Side-chain changes in a minibinder against a Neisseria DUF4377 protein

The surface covered by this binder was a patchwork of loops and neighbouring strands on the DUF4377 domain-containing protein of Neisseria animaloris. The binder was a helical protein of 82 residues. Every structure and every effect on binding described here was predicted by computation, and none was measured.

Target sequence: MNIFHKLTCLLTVAAGACTVSPASSDIYWVSGTKAECSAGAGKMMCLRVSKHPDLQQADWQYFYAPIKGFVFEEGILKKIEVRKTELVPETVPADASSIRYTLVRELEKRPDNPELYR

Starting binder: DAEEAINFGDFAIRLYRRSPRPGRATAEEALAALQRAQRRLTREYFRAVRDGEDGEELAEELRRLLVLVARVIRKLEADLSQ

Folding the sequences together gives this model.
């Protein structure tokens, strides 16, 4: 099941089929610093991710899920491509997300300079 | 959005399960966090249902997670009622 799969198939009854790829990869900017995130008294260090393509307009948000294959490097800003896969809850251990994020490729990395994208 | 609600719900459950014997104050905070997750997931569930066939797969995923969240909430409420 792909939660992005169904967004785009409404438009072209009369003009012929517009094929939109529903199994898209997402592009994330990942900050070179983690931040503490919490739910109740429980706390962990979370990745900080922006999905906005323009780094000058980055909207840094906590990213609560692991990304399989991703290697966090303190002080290094990374642009990555990720694939999302939904998992059946019965097969998901207590610590796993219902959505699995897998690194497809690392597109860019550079020294993190927060002055360039607040 | 629905993805963030799912990820937060999973996160809240994960943190609860890593603290198997919390004191009362910690259990109350875990309950509050899970109730917040439940409210967010429920809102996204109804939104997905309103999308009809286009939202069917998402609604089912949200429903499954809501069942799990509800079970954890019930256990916490029972423990706190002692």
């Amino acid at each position: 099941m792909n939660i992005f799969h169904k967004l785009t198939c409404l438009l072209t009854v009369a003009a012929g089929a517009c094929t939109v790829s529903p199994a898209s990869s997402d592009i994330y900017w990942v900050s070179g610093t983690k931040a503490e995130c919490s739910a109740g008294a429980g706390k962990m260090m979370c990745l900080r991710v922006s999905k906005h393509p323009d780094l000058q307009q980055a909207d840094w948000q906590y990213f609560y899920a692991p990304i399989k294959g991703f290697v966090f490097e303190e002080g290094i800003l990374k642009k990555i491509e990720v694939r999302k896969t939904e998992l059946v809850p019965e097969t998901v251990p207590a610590d796993a997300s219902s959505i699995r994020y897998t690194l497809v490729r690392e597109l860019e990395k550079r020294p993190d300079n927060p002055e360039l994208y607040r | 959005d629905a993805e963030e609600a799912i990820n937060f719900g999973d996160f809240a459950i994960r943190l609860y399960r890593r603290s198997p014997r919390p004191g009362r104050a910690t259990a109350e905070e875990a309950l509050a966090a899970l109730q917040r997750a439940q409210r967010r997931l429920t809102r996204e569930y109804f939104r997905a249902v309103r999308d009809g066939e286009d939202g069917e797969e998402l609604a089912e995923e949200l429903r499954r997670l809501l069942v799990l969240v509800a079970r954890v909430i019930r256990k916490l409420e029972a423990d706190l009622s002692q």

At the outset, binder helix 1 lay against target Tyr64, Tyr101 and the loops around Met44 and Ser97. Helix 2 met target Ala39 to Ala41, and helix 3 reached target Glu86 and Pro89. Each round mutated the incumbent, the best design so far, and was judged against it. Mutations always refer to the binder.

Round 1. R64M was predicted to be severely damaging. Binder Arg64, in helix 3, had rested against target Pro89. Methionine kept a long, flexible chain but gave up the charge, and the variant had no reliable docking position. The charged tip may have mattered, although the proline contact alone did not explain this.

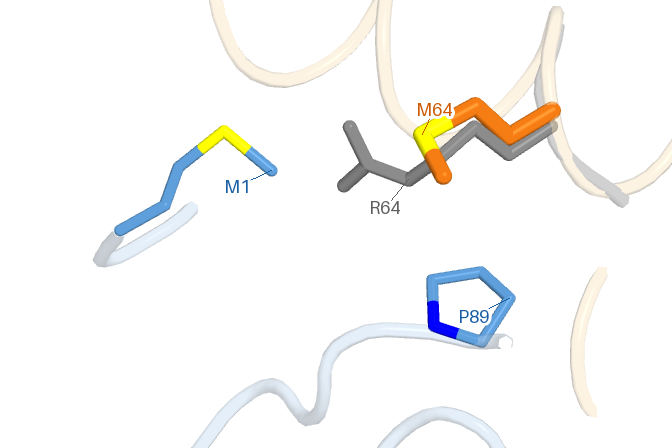
R64M near target Met1 and Pro89, with the variant overlaid on the earlier pose, the old side chain in gray, the new in orange and target residues in blue. The close-ups each come from a single predicted structure, whose polar contacts are dashed; a bond that most other predictions lack is treated as absent in the text.

Round 2. F11V/E29D/E57K came out far behind in the prediction. Binder Phe11 had lain against target Cys37, Ser38, Ala39, Met44 and Tyr64, Glu29 had hydrogen-bonded to the target Ala41 backbone, and Glu57 had touched target Lys6. No convincing complex remained. Valine may have been too small, aspartate too short or lysine repelled, but these effects could not be separated.

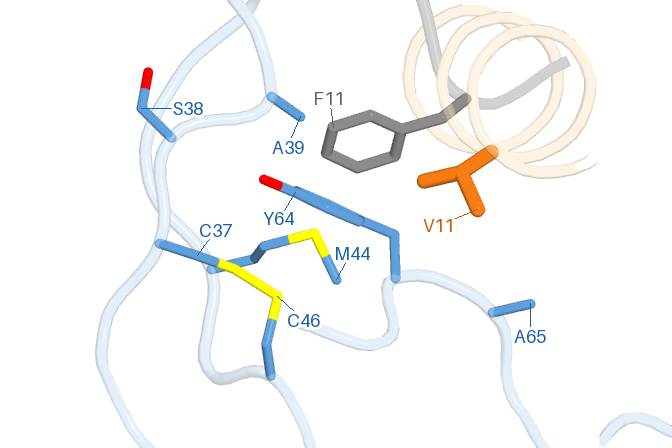
F11V among target Cys37, Ser38, Ala39, Met44 and Tyr64.

Round 3. With R14W, the binder was predicted to bind much more weakly. Arg14 in helix 1 had donated a hydrogen bond to the target Tyr64 backbone and lain against target Asp95. The variant could not be placed with confidence, perhaps because a rigid indole could not mimic arginine's reach and polar tip.

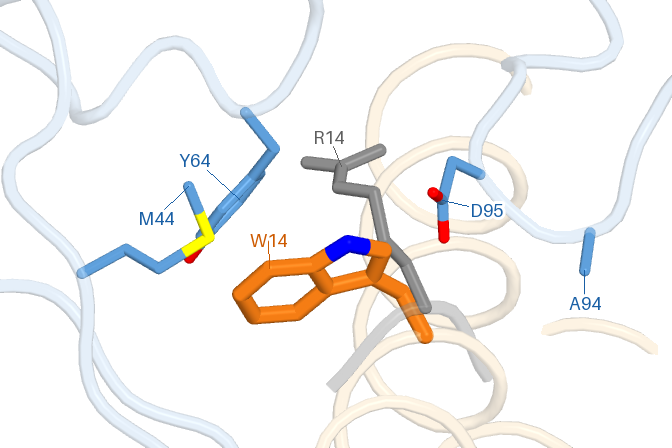
R14W, overlaid on the earlier pose, near target Met44, Tyr64 and Asp95.

Round 4. E3M/E61S was predicted to be highly damaging. Binder Glu3 had formed salt bridges with target Lys51 and Lys84 and a hydrogen bond with Tyr101. Both it and binder Glu61 also sat near target acids, Asp26 and Glu86 respectively. Removing these repulsions apparently did not offset the lost attractions, and the binding mode became uncertain.

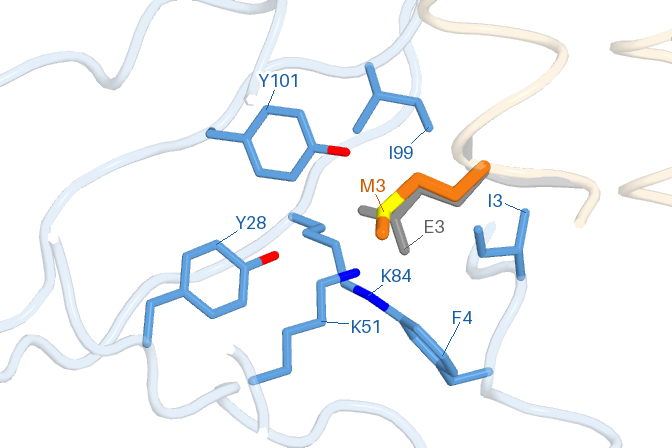
E3M, overlaid on the earlier pose, near target Lys51, Lys84 and Tyr101.

Round 5. P22E came out ahead in the prediction and became the incumbent. Pro22 in helix 2 had made no lasting contact, and glutamate only grazed target Ala41. The binder shifted, however: its Arg14 gained a hydrogen bond to target Ser97, Leu68 met target Glu86 and Arg71 met target Pro89, while Asn7 left target Tyr64 and Phe11 left target Cys37. The benefit probably came from this repositioning.

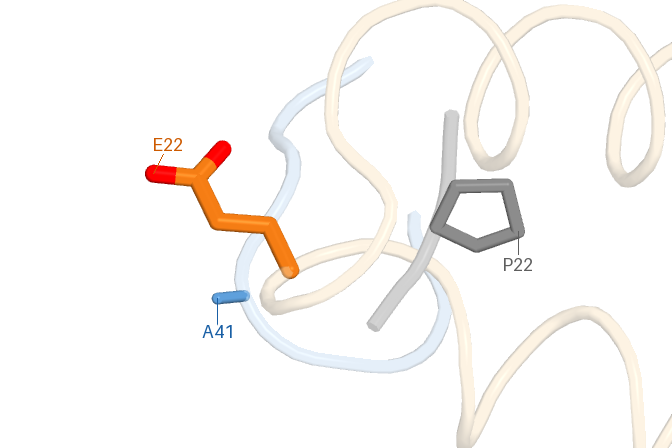
P22E beside target Ala41, with the old binder overlaid on the new pose.

Round 6. R14I/R17K/L68K fell far behind in the prediction. Binder Ile14 lost arginine's hydrogen bond to target Ser97, and Lys17 lost a faint contact with target Ala94 and Asp95. In helix 3, Lys68 formed a salt bridge with target Glu86 but gave up leucine's contact with target Ile99. The new ion pair evidently did not compensate for the other changes.

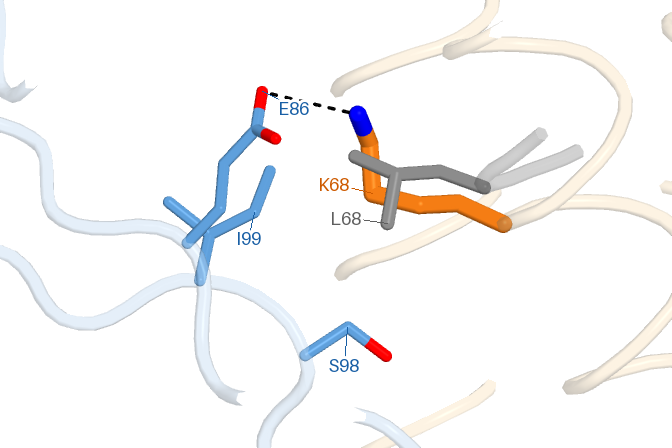
L68K with target Glu86, Ser98 and Ile99.

Round 7. A32P was predicted to be advantageous and was carried forward. Neither residue at this helix 2 position held a contact with the target. Elsewhere, binder Arg14 regained its hydrogen bond to the target Tyr64 backbone, and Glu22 formed a backbone-to-backbone bond with target Gly42. Proline usually disturbs a helix, and here it may have adjusted the local geometry usefully.

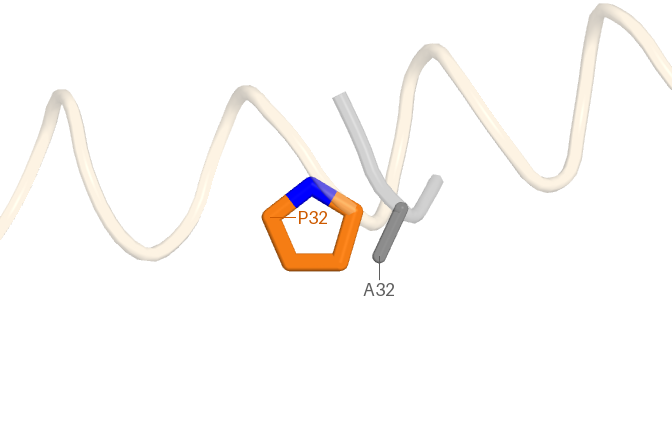
A32P, with no target residue close enough to be drawn.

Round 8. The N7Q/L15Q variant was predicted to bind more weakly. Binder Gln7 kept asparagine's hydrogen bond to target Tyr101 and added one to the Tyr64 backbone, while binder Arg14 lost its own bond to that backbone. Gln15 gave up leucine's contact with target Met44 and merely brushed Ala41 and Gly42. The longer residue at position 7 may have exchanged one interaction for another as position 15 lost nonpolar packing.

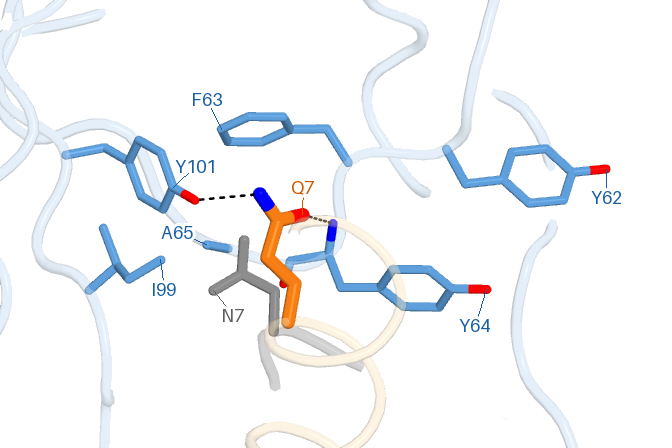
N7Q with target Phe63, Tyr64, Ala65 and Tyr101.

Round 9. R14L/L15M came out behind in the prediction. Binder Leu14 could not reproduce arginine's hydrogen bonds to target Tyr64 and Ser97, and Met15 did not maintain leucine's contact with target Met44. The backbone bond between binder Glu22 and target Gly42 also disappeared. As in rounds 3 and 6, a largely nonpolar residue at position 14 accompanied a setback.

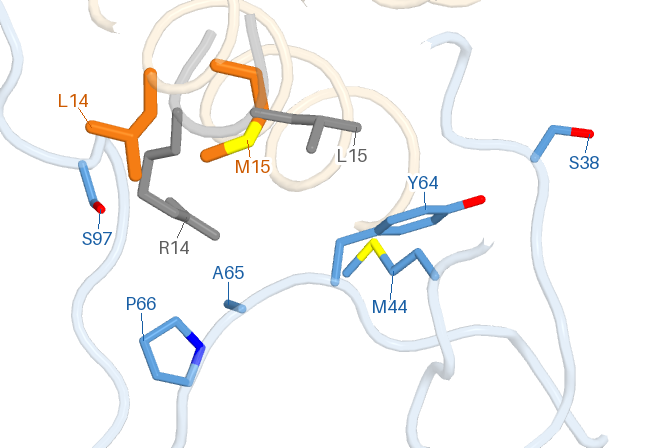
R14L/L15M near target Ser38, Met44, Tyr64 and Ser97.

Round 10. R17Y was predicted to be strongly damaging. In the incumbent, binder Arg17 formed a salt bridge with target Asp95, whereas tyrosine leaned on target Pro93. The binder moved, losing hydrogen bonds from its Arg14, Glu22 and Thr26 and bringing its Glu61 near the like-charged target Glu86. Accommodating the ring seemed to disturb contacts well beyond the mutation.

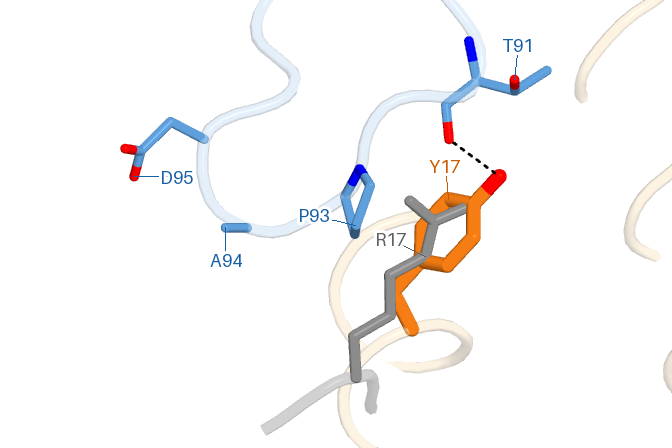
R17Y near target Pro93, Ala94 and Asp95.

Round 11. L15F/L68M was predicted to bind more tightly and replaced the incumbent. Binder Phe15 kept leucine's contact with target Met44 and extended to Ser38 and Gly42. Met68 settled against target Glu86, where leucine had only skimmed Leu87, Ser98 and Ile99. Binder Phe11 also reached target Cys46, although Glu22 lost its backbone bond. Fuller packing was a plausible cause, but neither mutation was tested alone.

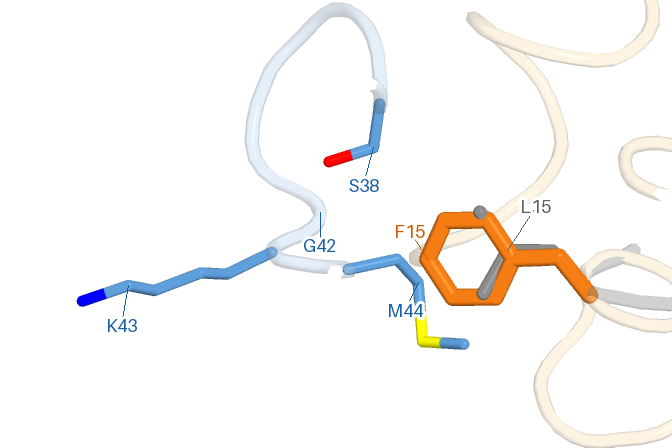
L15F with target Ser38, Gly42, Lys43 and Met44.

Round 12. The prediction put E4Y/V67M behind. Binder Tyr4 lay against target Tyr64, which glutamate had only grazed, while position 67 stayed clear of the target. Further along helix 1, Phe11 lost target Cys37 and Cys46, and Phe15 lost target Met44. Binder Glu3 gained a hydrogen bond to target Tyr28 but approached the acidic Asp26. Gains near the helix tip apparently came at the expense of its middle.

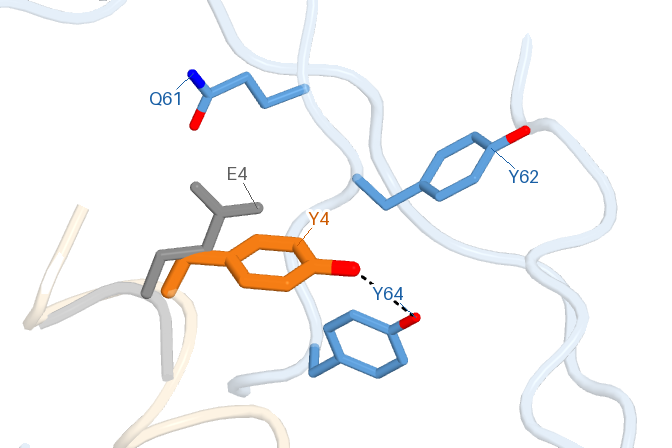
E4Y near target Gln61, Tyr62 and Tyr64.

Round 13. F11M/V67A/K75I was predicted to be advantageous and became the incumbent. Binder Met11 retained target Met44 and Tyr64 but released Cys37 and Cys46. Ala67 came lightly against target Pro89, and Ile75 packed against target Ala94, in a loop that lysine had scarcely reached. Binder Arg14, Glu22 and Arg71 gained packing against target Asp95, Gly42 and Val92 respectively, while Glu3 lost its salt bridge to target Lys51. Together, the mutations may have seated the binder better against the loops.

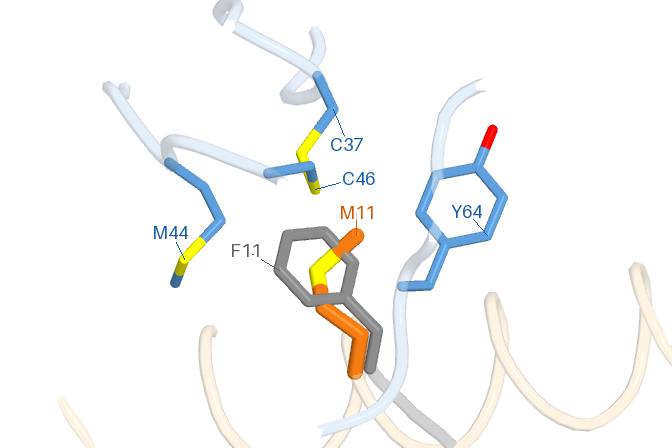
F11M with target Cys37, Met44, Cys46 and Tyr64.

Round 14. N7D/E29R was predicted to weaken binding. Binder Asp7 preserved asparagine's contacts with target Ala65 and Tyr101, and Arg29 lay more firmly against target Ala39 than glutamate had. However, binder Arg14 and Arg71 lost hydrogen bonds to the target backbone at Tyr64 and Ala96, and Phe15 left target Ser38. These indirect losses fitted the outcome better than the local contacts did.

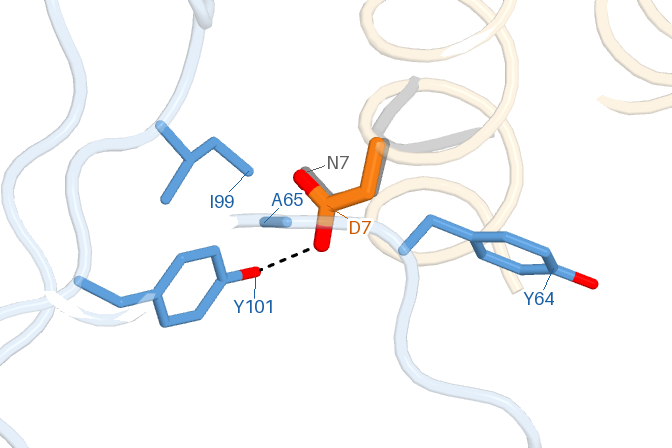
N7D with target Tyr64, Ala65, Ile99 and Tyr101.

Round 15. F8Y/M68Y/I75L came out far behind in the prediction. Binder Tyr8 and Leu75 kept their predecessors' contacts with target Tyr64 and Ala94. Tyr68 reached target Pro89 and hydrogen-bonded to the Leu87 backbone, but abandoned methionine's contact with target Ile99. The same arginine-to-backbone bonds were lost as in round 14. The bulkier residue at position 68 might have displaced them, though its role was not isolated.

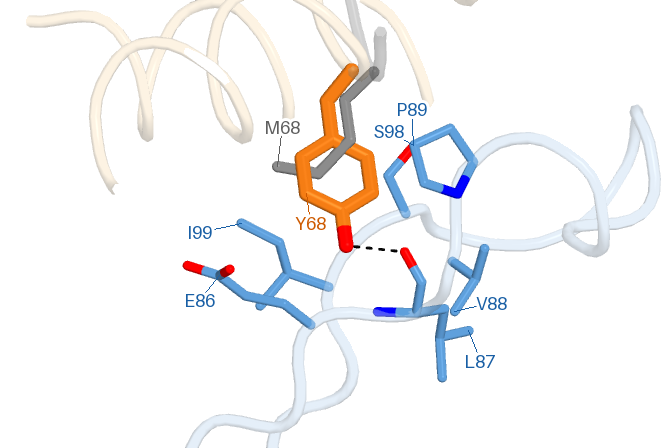
M68Y with target Glu86, Leu87, Pro89, Ser98 and Ile99.

Round 16. D10H was predicted to bind far more weakly. Binder Asp10 in helix 1 had hydrogen-bonded to both the side chain and backbone of target Ser98. Histidine bonded to the target Ala96 backbone instead, and binder Arg14 lost its bond to target Ser97. A compact carboxylate, able to accept hydrogen bonds from several directions, probably suited this serine pair better.

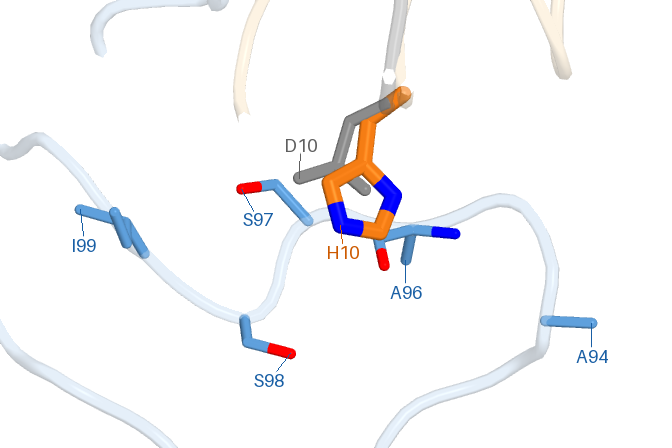
D10H beside target Ala96, Ser97 and Ser98.

Round 17. R17W proved severely damaging in the prediction. Binder Arg17 now only brushed target Ala94 and Asp95, and tryptophan held no contact at all. Yet the binder shifted, with its Phe15 leaving target Ser38 and Gly42 and its Glu22 also leaving Gly42. As with tyrosine in round 10, an aromatic ring here appeared to upset the overall fit.

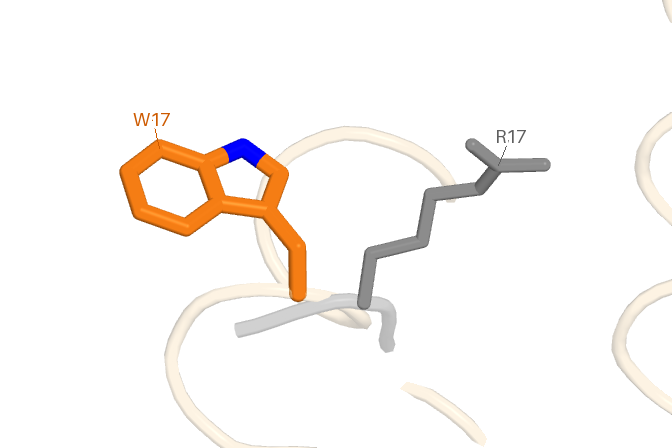
R17W, with the old binder overlaid on the new pose and no target residue close enough to be drawn.

Round 18. R71I was predicted to be highly damaging. Binder Arg71 had stretched from helix 3 past target Pro89 and Val92, hydrogen-bonding to Ser98 and to the backbone of Pro93 and Ala96. Isoleucine retained only Pro89, and binder Ile75 lost target Ala94. Binder Glu3 recovered its salt bridge to target Lys51, but this apparently could not replace arginine's hold on the loop.

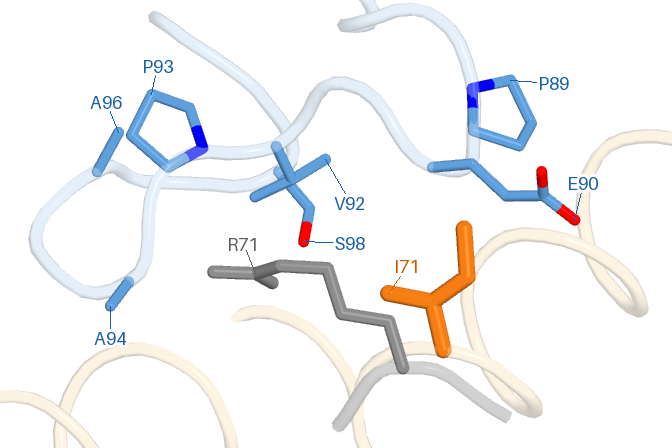
R71I with target Pro89, Val92, Pro93, Ala96 and Ser98.

Round 19. N7D/F8E ended far behind in the prediction and gave no dependable complex. Binder Asn7 had contacted target Ala65 and Tyr101, and Phe8 had lain against target Tyr64. Since Asp7 had kept its contacts in round 14, losing the aromatic ring was a likely contributor, as was placing adjacent negative charges against a tyrosine-rich surface.

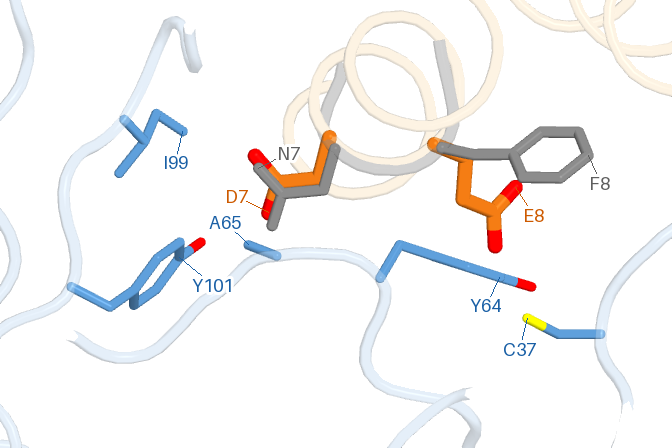
N7D/F8E, overlaid on the earlier pose, near target Tyr64, Ala65 and Tyr101.

The best design was the incumbent from round 13, carrying F11M/L15F/P22E/A32P/V67A/L68M/K75I. It was predicted to bind much more tightly than the starting design, with a confidently modelled interface.

Final binder: DAEEAINFGDMAIRFYRRSPREGRATAEEALPALQRAQRRLTREYFRAVRDGEDGEELAEELRRLLAMVARVIRILEADLSQ

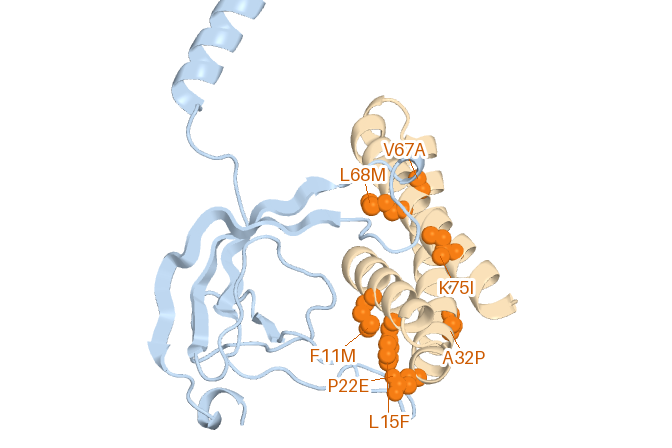
The final complex, with the target in pale blue, the binder in pale orange and side chains that differ from the start as orange spheres.

The predictions favored a binder that held the target loop from Val92 to Ser98 with polar side chains. Single mutations supported this most clearly for binder Asp10 at target Ser98, Arg14 between target Tyr64 and Ser97, and Arg71 along the loop's backbone. Binder Glu3 by target Lys84, Asn7 by target Tyr101 and Arg64 by target Glu86 completed the polar interface.

Around these, the predictions favored nonpolar packing, on evidence from combined mutations: an aromatic binder residue 8 against target Tyr64, Met11 and Phe15 around target Met44, Met68 by target Ile99, and Ile75 against target Ala94. Glu22 and Pro32 in binder helix 2 appeared to help indirectly. The changes to avoid were aromatic rings at binder position 17, removal of the arginines at 14, 64 or 71, and new contacts gained at the cost of established hydrogen bonds to the target backbone.